Biochemist: This site on a Bacteroidota thioredoxin poses a mixed chemical problem. A binder has to cover exposed tryptophan, proline and methionine, accommodate lysine and arginine, and find hydrogen-bond partners for loop backbone.

The target sequence is: MKSSFGDIINSDTPVLVDFFADWCGPCKMLAPILKDVKSELGDSIKIVKIDVDKNPSIASKYQVRGVPTMLLFKNGKQLWRQSGVLQKRDIVQIIQSHK

The starting antibody Fv is: VH: EVQLVQSGAEVKKPGSSVKVSCKASGGSFSDSTISWVRQAPGQGLEWMGVITVFVDYINYAQKFQGRVTITADESTSTAYMELSSLRSEDTAVYYCARGSFLLTDGAMEYWGQGTLVTVSS VL: NFMLTQPHSVSESPGKTVTISCTRSSGSIGDRYVQWYQQRPGSAPTTVIYEDSKRPSGVPDRFSGSIDSSSNSASLTISGLKTEDEADYYCQSGESGSPAVVFGGGTKLTVL

Predicted structure:
Amino acid sequence: MKSSFGDIINSDTPVLVDFFADWCGPCKMLAPILKDVKSELGDSIKIVKIDVDKNPSIASKYQVRGVPTMLLFKNGKQLWRQSGVLQKRDIVQIIQSHK
Amino acid sequence: EVQLVQSGAEVKKPGSSVKVSCKASGGSFSDSTISWVRQAPGQGLEWMGVITVFVDYINYAQKFQGRVTITADESTSTAYMELSSLRSEDTAVYYCARGSFLLTDGAMEYWGQGTLVTVSS
Amino acid sequence: NFMLTQPHSVSESPGKTVTISCTRSSGSIGDRYVQWYQQRPGSAPTTVIYEDSKRPSGVPDRFSGSIDSSSNSASLTISGLKTEDEADYYCQSGESGSPAVVFGGGTKLTVL
Repeated sequence: MKSSFGDIINSDTPVLVDFFADWCGPCKMLAPILKDVKSELGDSIKIVKIDVDKNPSIASKYQVRGVPTMLLFKNGKQLWRQSGVLQKRDIVQIIQSHK
Repeated sequence: EVQLVQSGAEVKKPGSSVKVSCKASGGSFSDSTISWVRQAPGQGLEWMGVITVFVDYINYAQKFQGRVTITADESTSTAYMELSSLRSEDTAVYYCARGSFLLTDGAMEYWGQGTLVTVSS
Repeated sequence: NFMLTQPHSVSESPGKTVTISCTRSSGSIGDRYVQWYQQRPGSAPTTVIYEDSKRPSGVPDRFSGSIDSSSNSASLTISGLKTEDEADYYCQSGESGSPAVVFGGGTKLTVL
């Protein structure tokens, strides 16, 4: 049985959620940036990808109406939201400001 | 500051091809999408396709699949749209439009001045 | 596979408020963001609303966008109408599960 989305975001470690779609060009640019963010921050961050076409109810619940969209959670609470692509430095700064 | 400057008007014969250029200045060309939208005389806007420049990833509108080719040249900060097998109903103003990656998919932030393509015999 | 239906024309006097509707024929208007574009005669379009209700820099706050899930529509509202607002207005959204962009048919706004 897979963990529910609620279980995933209910973590004392911050969880960055990347809402994406396979047809989305800018999403393809964000993917390697998030790999670099994970490499820099290690166990200080969890990064989760949600395909909005395979998870329409989750996308709807969080009003994700365009891709890419990033949400940052800690202990089940949304701390930050961003539409579009950001560079690694900006994402790292946001994550660190919410630890 | 962000500007999109398109190539000049063209008159074409049916059955030929046209290639419209869209030169970007300001901002980061690699960090953008370039969409192509046309407008026939007295008509509305019609989406033709989009390129995500850095990853060279292209989506075409189904109506134009097989007739349109969208490319970009990062070294000159220029996008191109080529439409082949032209017919009279392809007479339109062709626009390029730029979306920064700070916006989600499908948003068009800055527009070129348009390129009139007239297809007549 | 969907259409965005706008009224063909609307008119209103300077200083008044106009609302231009954009109704989605299938799927939910709330599933994808709506943008609005202004096109003055002889000019390229410019963006006046993105992501349903956000304004680009330089667009006055008398332009507002909204979503109505019950009528499956988006609206562009322009208050304090000025003669310079006379233009064609297009809504735009996307097909769920697809990169496809769909424009509404356009609305000619006349300011009398």

Structural biologist: Numbering runs sequentially along each chain, and I mark antibody residues VH or VL. All structures and outcomes are computed, with each effect drawn from a comparison of predicted interfaces and nothing measured. Each trial is judged against the reference, the best design up to that point.

Biochemist: Does VH D31S with VL S98E favour or disfavour binding?

Structural biologist: It strongly disfavours predicted binding. In the reference, VH Asp31 rests on target Met29, and VL Ser98 grazes target Trp23. The variant cannot be placed reliably on the target, and I cannot separate the two mutations.

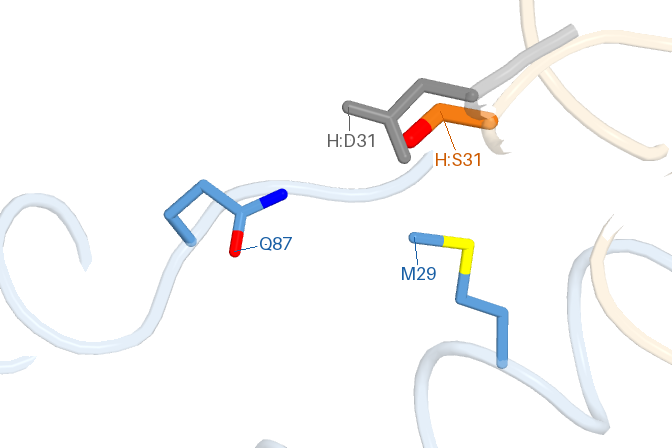
VH D31S overlaid on the reference pose near target Met29 and Gln87, with the old side chain gray, the new one orange and target residues blue. These views use one predicted model apiece and draw its polar contacts as dashes; a bond that most other predictions lack is treated as absent in the text.

Biochemist: Does VL Y33Q lose or gain affinity?

Structural biologist: It loses a great deal of predicted affinity. VL Tyr33 lies against target Arg65 and Gly66 and shares a backbone hydrogen bond with Arg65. Glutamine could make that bond too, yet no dependable complex emerges, so this particular reference may need the ring's packing.

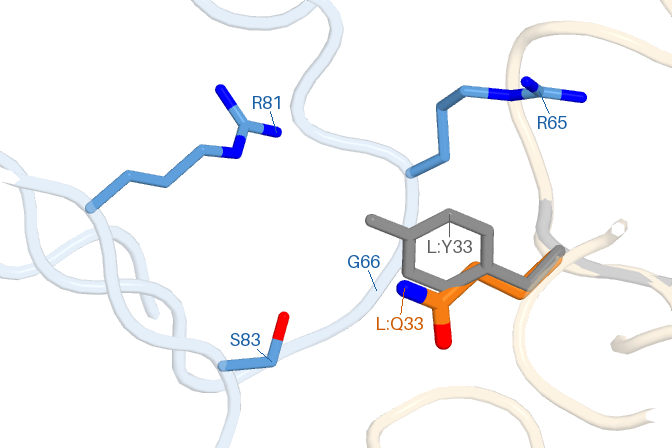
VL Y33Q overlaid near target Arg65, Gly66 and Ser83.

Biochemist: Is VH L102S expected to enhance or reduce affinity?

Structural biologist: It is expected to reduce it sharply. VH Leu102 only skims the target from Gln82 to Leu86, yet the serine variant has no trustworthy placement. Such light contacts do not explain so large a loss.

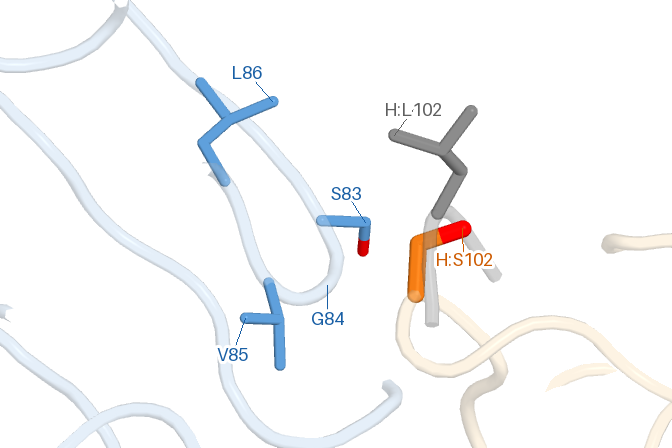
VH L102S beside target Ser83, Gly84, Val85 and Leu86.

Biochemist: Tell me what VH T33N with VH T52R does to affinity.

Structural biologist: It lowers predicted affinity greatly. Both threonines sit against target Pro26, and VH Thr52 also meets Gly25 in the same helix. A long, charged arginine may fit poorly there, but the variant's geometry is uncertain and either mutation could be responsible.

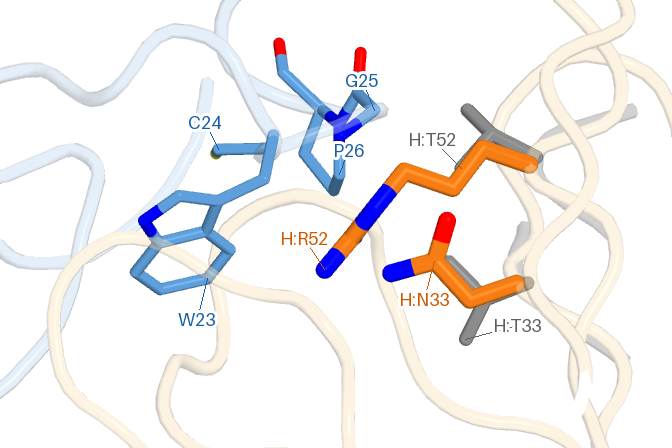
VH T33N and T52R overlaid near target Trp23, Gly25 and Pro26.

Biochemist: Does VL D52W cost us anything in binding?

Structural biologist: Yes, the predicted loss is large. VL Asp52 forms a salt bridge with target Arg65. Tryptophan removes the negative charge and adds bulk, which probably explains why no convincing binding mode remains.

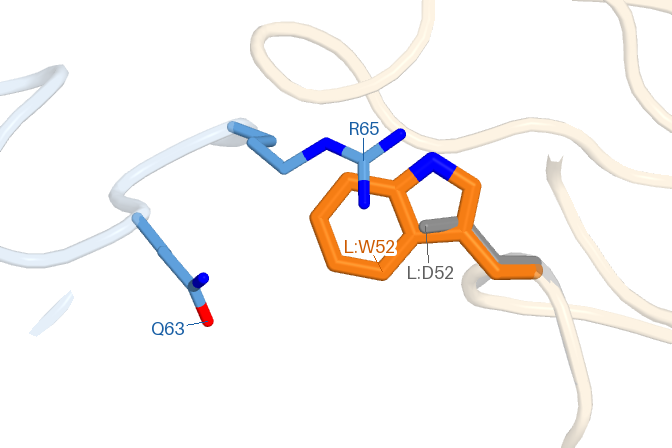
VL D52W overlaid near target Gln63 and Arg65.

Biochemist: Would you expect VL Y33E to destabilise the complex?

Structural biologist: Yes, I expect severe destabilisation. Glutamate might seem a natural partner for target Arg65, but the variant finds no reliable fit. As with glutamine, I infer that this reference misses the ring against Arg65 and Gly66, and opposite charge does not compensate.

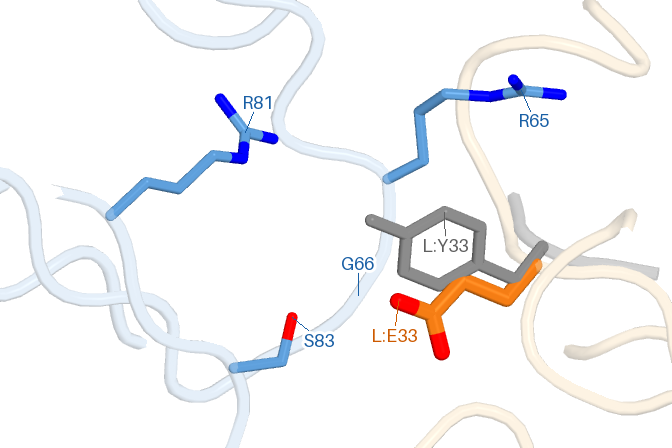
VL Y33E overlaid near target Arg65, Gly66 and Arg81.

Biochemist: Does VH D31Y with VL S98T favour binding?

Structural biologist: It heavily disfavours binding in the prediction. The original residues touch target Met29 and, faintly, Trp23, while their replacements cannot be located with confidence. Both a small and a large residue at VH 31 have now fared badly, but always alongside a VL 98 mutation, so the cause stays open.

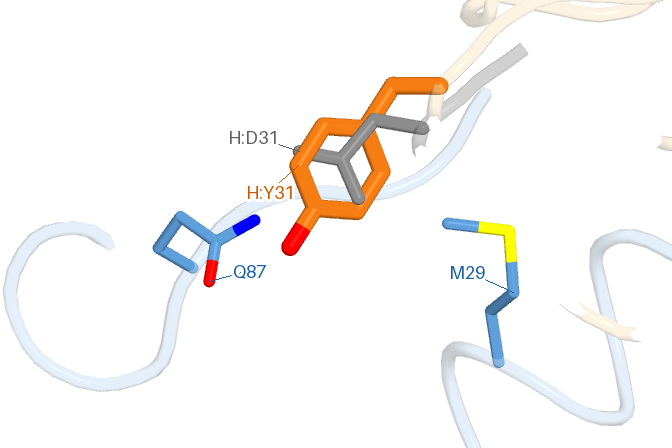
VH D31Y beside target Met29 and Gln87.

Biochemist: Does VH D105N lose or gain affinity?

Structural biologist: It gains predicted affinity and becomes the reference. VH Asp105, in CDR-H3, leans on target Trp23 and hydrogen-bonds to the Val67 backbone. Asparagine keeps no consistent contact, although VH Thr52 now reaches target Met29. The contacts do not readily explain the gain, but removing a charge beside nonpolar groups may lower the cost of shedding water.

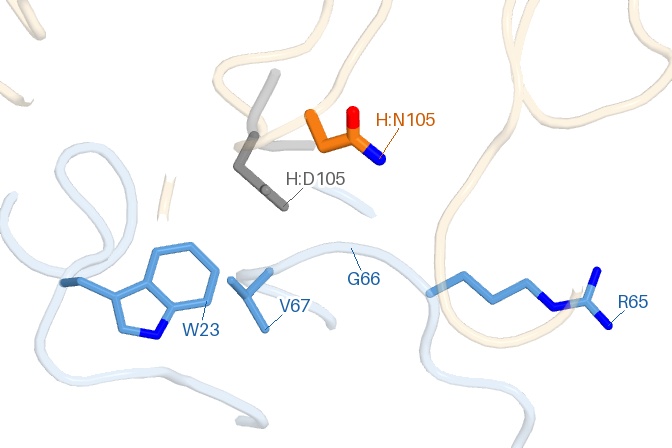
VH D105N beside target Trp23, Gly66 and Val67.

Biochemist: Should VL D31S with VL Y33R enhance or reduce affinity?

Structural biologist: It is expected to reduce it greatly. VL Asp31 brushes target Val64 and Arg65, while VL Tyr33 covers Arg65 and Gly66 and here also hydrogen-bonds to Ser83. The variant has no credible placement. Removing an acid and adding a base beside Arg65 could cause repulsion, though neither mutation is isolated.

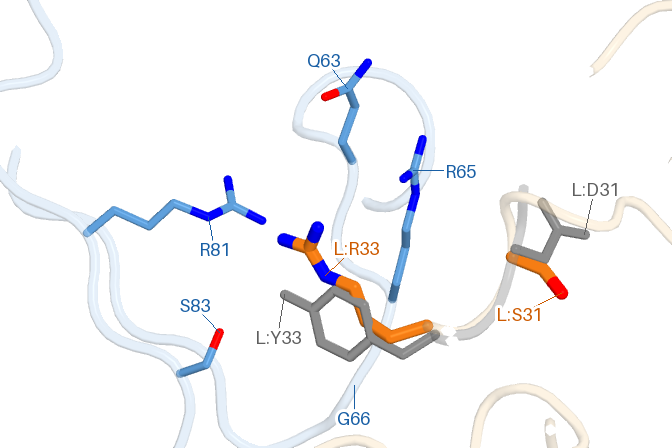
VL D31S and Y33R overlaid near target Arg65, Gly66 and Ser83.

Biochemist: What does VH N105Y with VL S96R do to affinity?

Structural biologist: It raises predicted affinity, and both mutations carry forward. Neither old residue holds a steady contact, whereas VH Tyr105 lies against target Trp23 and VL Arg96 just reaches target Pro56. Pairing aromatic rings is a plausible benefit, but the credit belongs to the two mutations together.

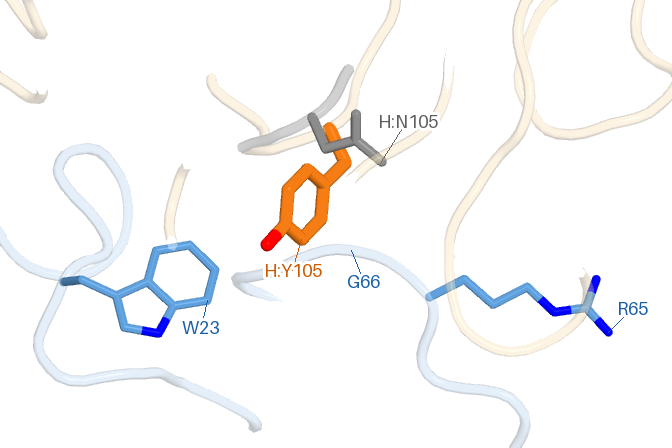
VH N105Y beside target Trp23, Arg65 and Gly66.

Biochemist: Does VL P99Y cost us any binding?

Structural biologist: Yes, predicted binding falls steeply. VL Pro99, in CDR-L3, nestles against target Trp23, and with tyrosine the complex is no longer well defined. Proline's compact ring and restricted backbone may shape the loop around the tryptophan in a way a large aromatic cannot.

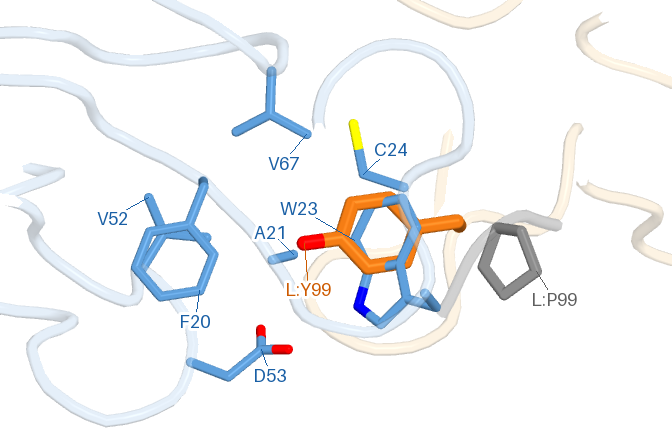
VL P99Y overlaid near target Trp23, Asp53 and Val67.

Biochemist: Would you expect VH L102S to destabilise the complex in the current reference?

Structural biologist: No, it is predicted to stabilise it, and the serine is kept. Here VH Leu102 contacts target Met29 and Val85, while serine only skims Ser83 to Val85. Its neighbours shift: VH Phe101 gains packing on target Val85, and VH Thr104 on Gly66 and Ser83, while VH Leu103 leaves Gly66 and Val67 and VH Tyr57 leaves Trp23. The same mutation is very damaging in the starting design, so the intervening changes probably alter how this loop can settle.

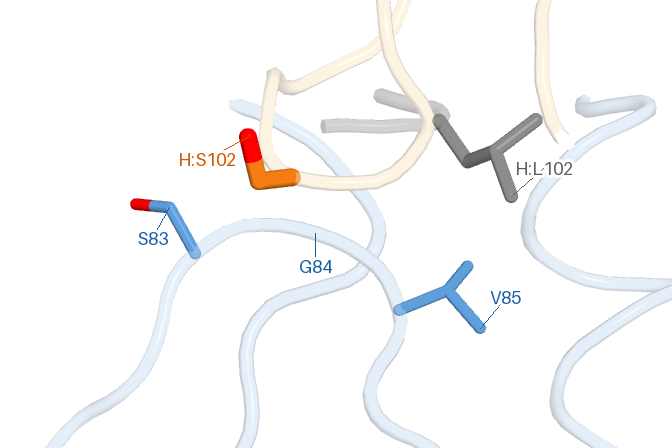
VH L102S near target Ser83, Gly84 and Val85, with the old binder laid onto the new pose.

Biochemist: Does VL D31Q with VL R96Y favour or disfavour binding?

Structural biologist: It is predicted to do neither, so the reference stays. VL 31 remains at the fringe of target Arg65, with glutamine also brushing Val64. VL Tyr96 sits more fully on target Pro56, where arginine only grazes Asp53 and Pro56, but the pair brings no net benefit.

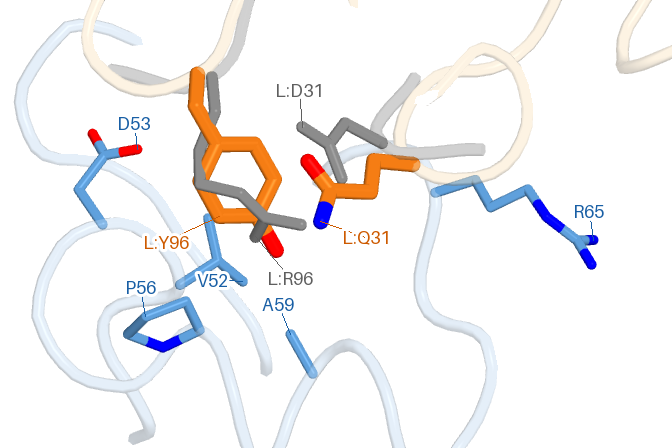
VL D31Q and R96Y with target Asp53, Pro56 and Arg65.

Biochemist: Does VH F101V lose or gain affinity?

Structural biologist: It gains modelled affinity and becomes the reference. Valine keeps phenylalanine's packing and backbone hydrogen bond with target Val85 and adds Pro26 and Met29. VH Tyr105 also picks up target Val67, although VH Thr104 lets go of Gly66, Val67 and Ser83. The smaller, branched side chain seems to fit this nonpolar patch more closely.

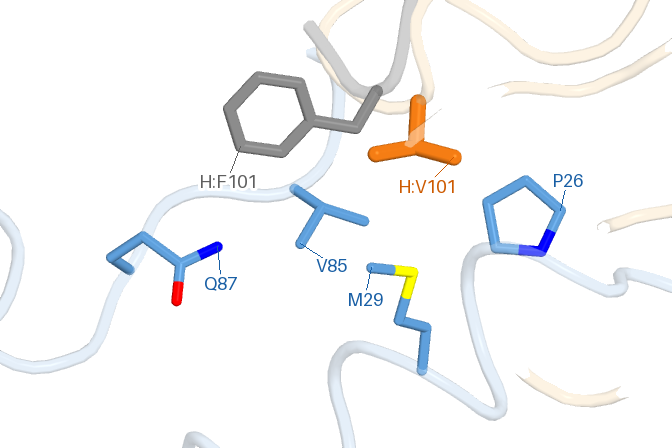
VH F101V among target Pro26, Met29 and Val85.

Biochemist: Is VH Y57R with VL G97L expected to enhance or reduce affinity?

Structural biologist: It is expected to reduce it, so neither is kept. VH Tyr57 spans target Trp23, Gly25 and Lys28. Arginine retains Gly25 and bonds to the Asp22 backbone, but brings positive charge close to Lys28. VL Leu97 keeps glycine's backbone bond to target Asp53 and adds packing there. VL Arg32 also gains a salt bridge to Asp53, and VH Thr33 meets target Pro26. Repulsion and lost aromatic packing may outweigh these additions, though the leucine could contribute.

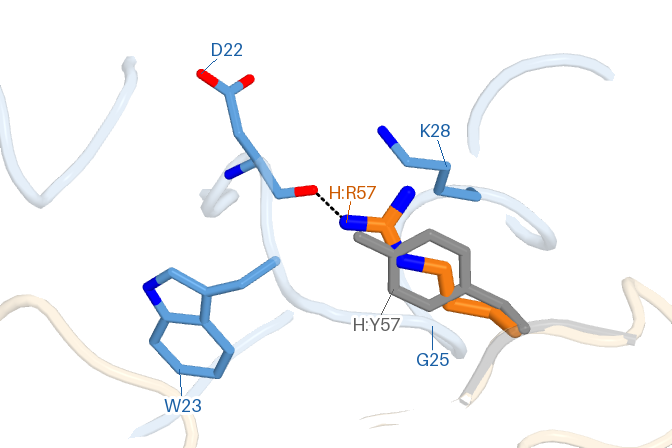
VH Y57R beside target Asp22, Trp23, Gly25 and Lys28.

Biochemist: Tell me what VH S102M with VL D31M does to affinity.

Structural biologist: It leaves predicted affinity about unchanged, and the reference stands. VH 102 still skims target Gln82 to Val85, now with Leu86, and VL 31 still brushes target Val64 and Arg65. Neither methionine appears to bury enough surface to matter.

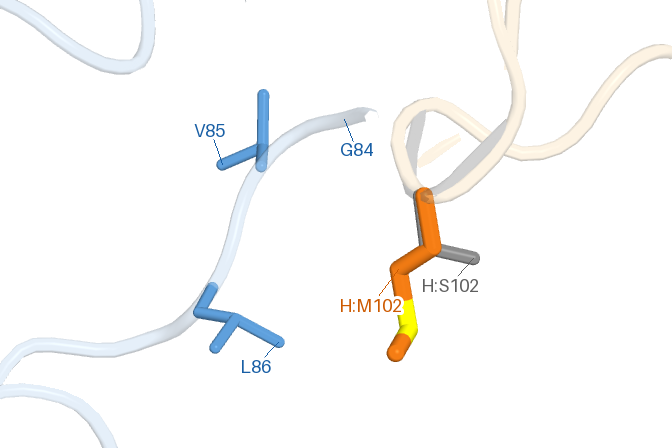
VH S102M beside target Gly84, Val85 and Leu86.

Biochemist: Does VL Y33S cost us anything?

Structural biologist: No, predicted binding holds, though the reference keeps its tyrosine. Serine preserves the backbone bond to target Arg65 but gives up the packing on Arg65 and Gly66. Meanwhile VL Ile67 meets Arg65 and VL Arg32 meets target Trp23. Those contacts, or the mutations already adopted, may make the ring dispensable here. Serine may also simply fit better than the longer polar replacements.

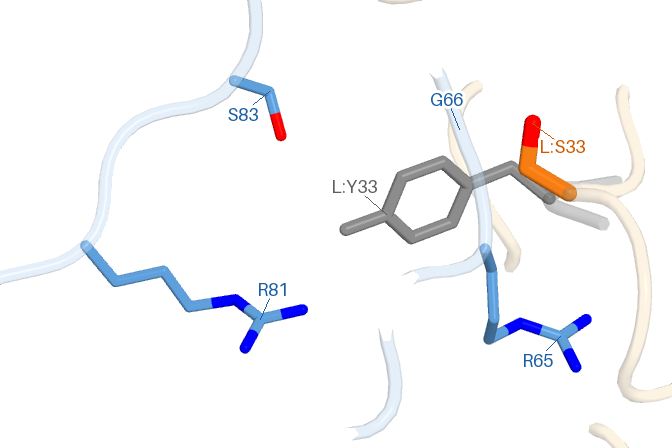
VL Y33S beside target Arg65, Gly66 and Ser83.

Biochemist: Which design comes out best overall?

Structural biologist: The one carrying VH F101V, L102S and D105Y with VL S96R. Its predicted binding is far better than the starting design's, and its interface is modelled with confidence.

Its sequence is: VH: EVQLVQSGAEVKKPGSSVKVSCKASGGSFSDSTISWVRQAPGQGLEWMGVITVFVDYINYAQKFQGRVTITADESTSTAYMELSSLRSEDTAVYYCARGSVSLTYGAMEYWGQGTLVTVSS VL: NFMLTQPHSVSESPGKTVTISCTRSSGSIGDRYVQWYQQRPGSAPTTVIYEDSKRPSGVPDRFSGSIDSSSNSASLTISGLKTEDEADYYCQSGERGSPAVVFGGGTKLTVL

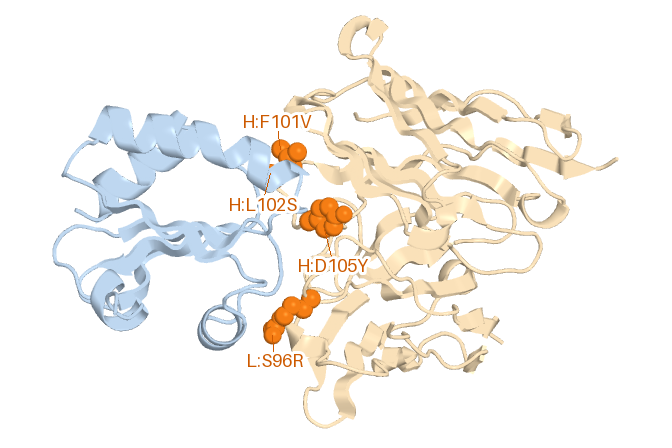
The final complex, with the target pale blue, the binder pale orange and side chains that differ from the start as orange spheres.

Biochemist: So what does this target want from a binder?

Structural biologist: The predictions favour rings around target Trp23, supplied by VH Tyr57, VH Tyr105 and VL Pro99. They favour compact, nonpolar VH Val101 between target Pro26, Met29 and Val85, with VH Thr52, Phe54 and Val55 also covering that helix. Target Arg65 takes an acid at VL 52 and backbone bonds from VL Gly30 and Tyr33. Further hydrogen bonds tie VH Val101, Tyr105 and Asn59 to the target backbone at Val85, Val67 and Trp23, respectively.

They argue against bulky aromatics at VL 52 or VL 99, long polar residues at VL 33 and, less certainly, positive charge beside target Lys28 or Arg65. VL 31, VL 96 and VH 102 tolerate variety in the later designs, but serine at VH 102 is favoured only after other positions change, so each side chain needs judging in the design that will carry it.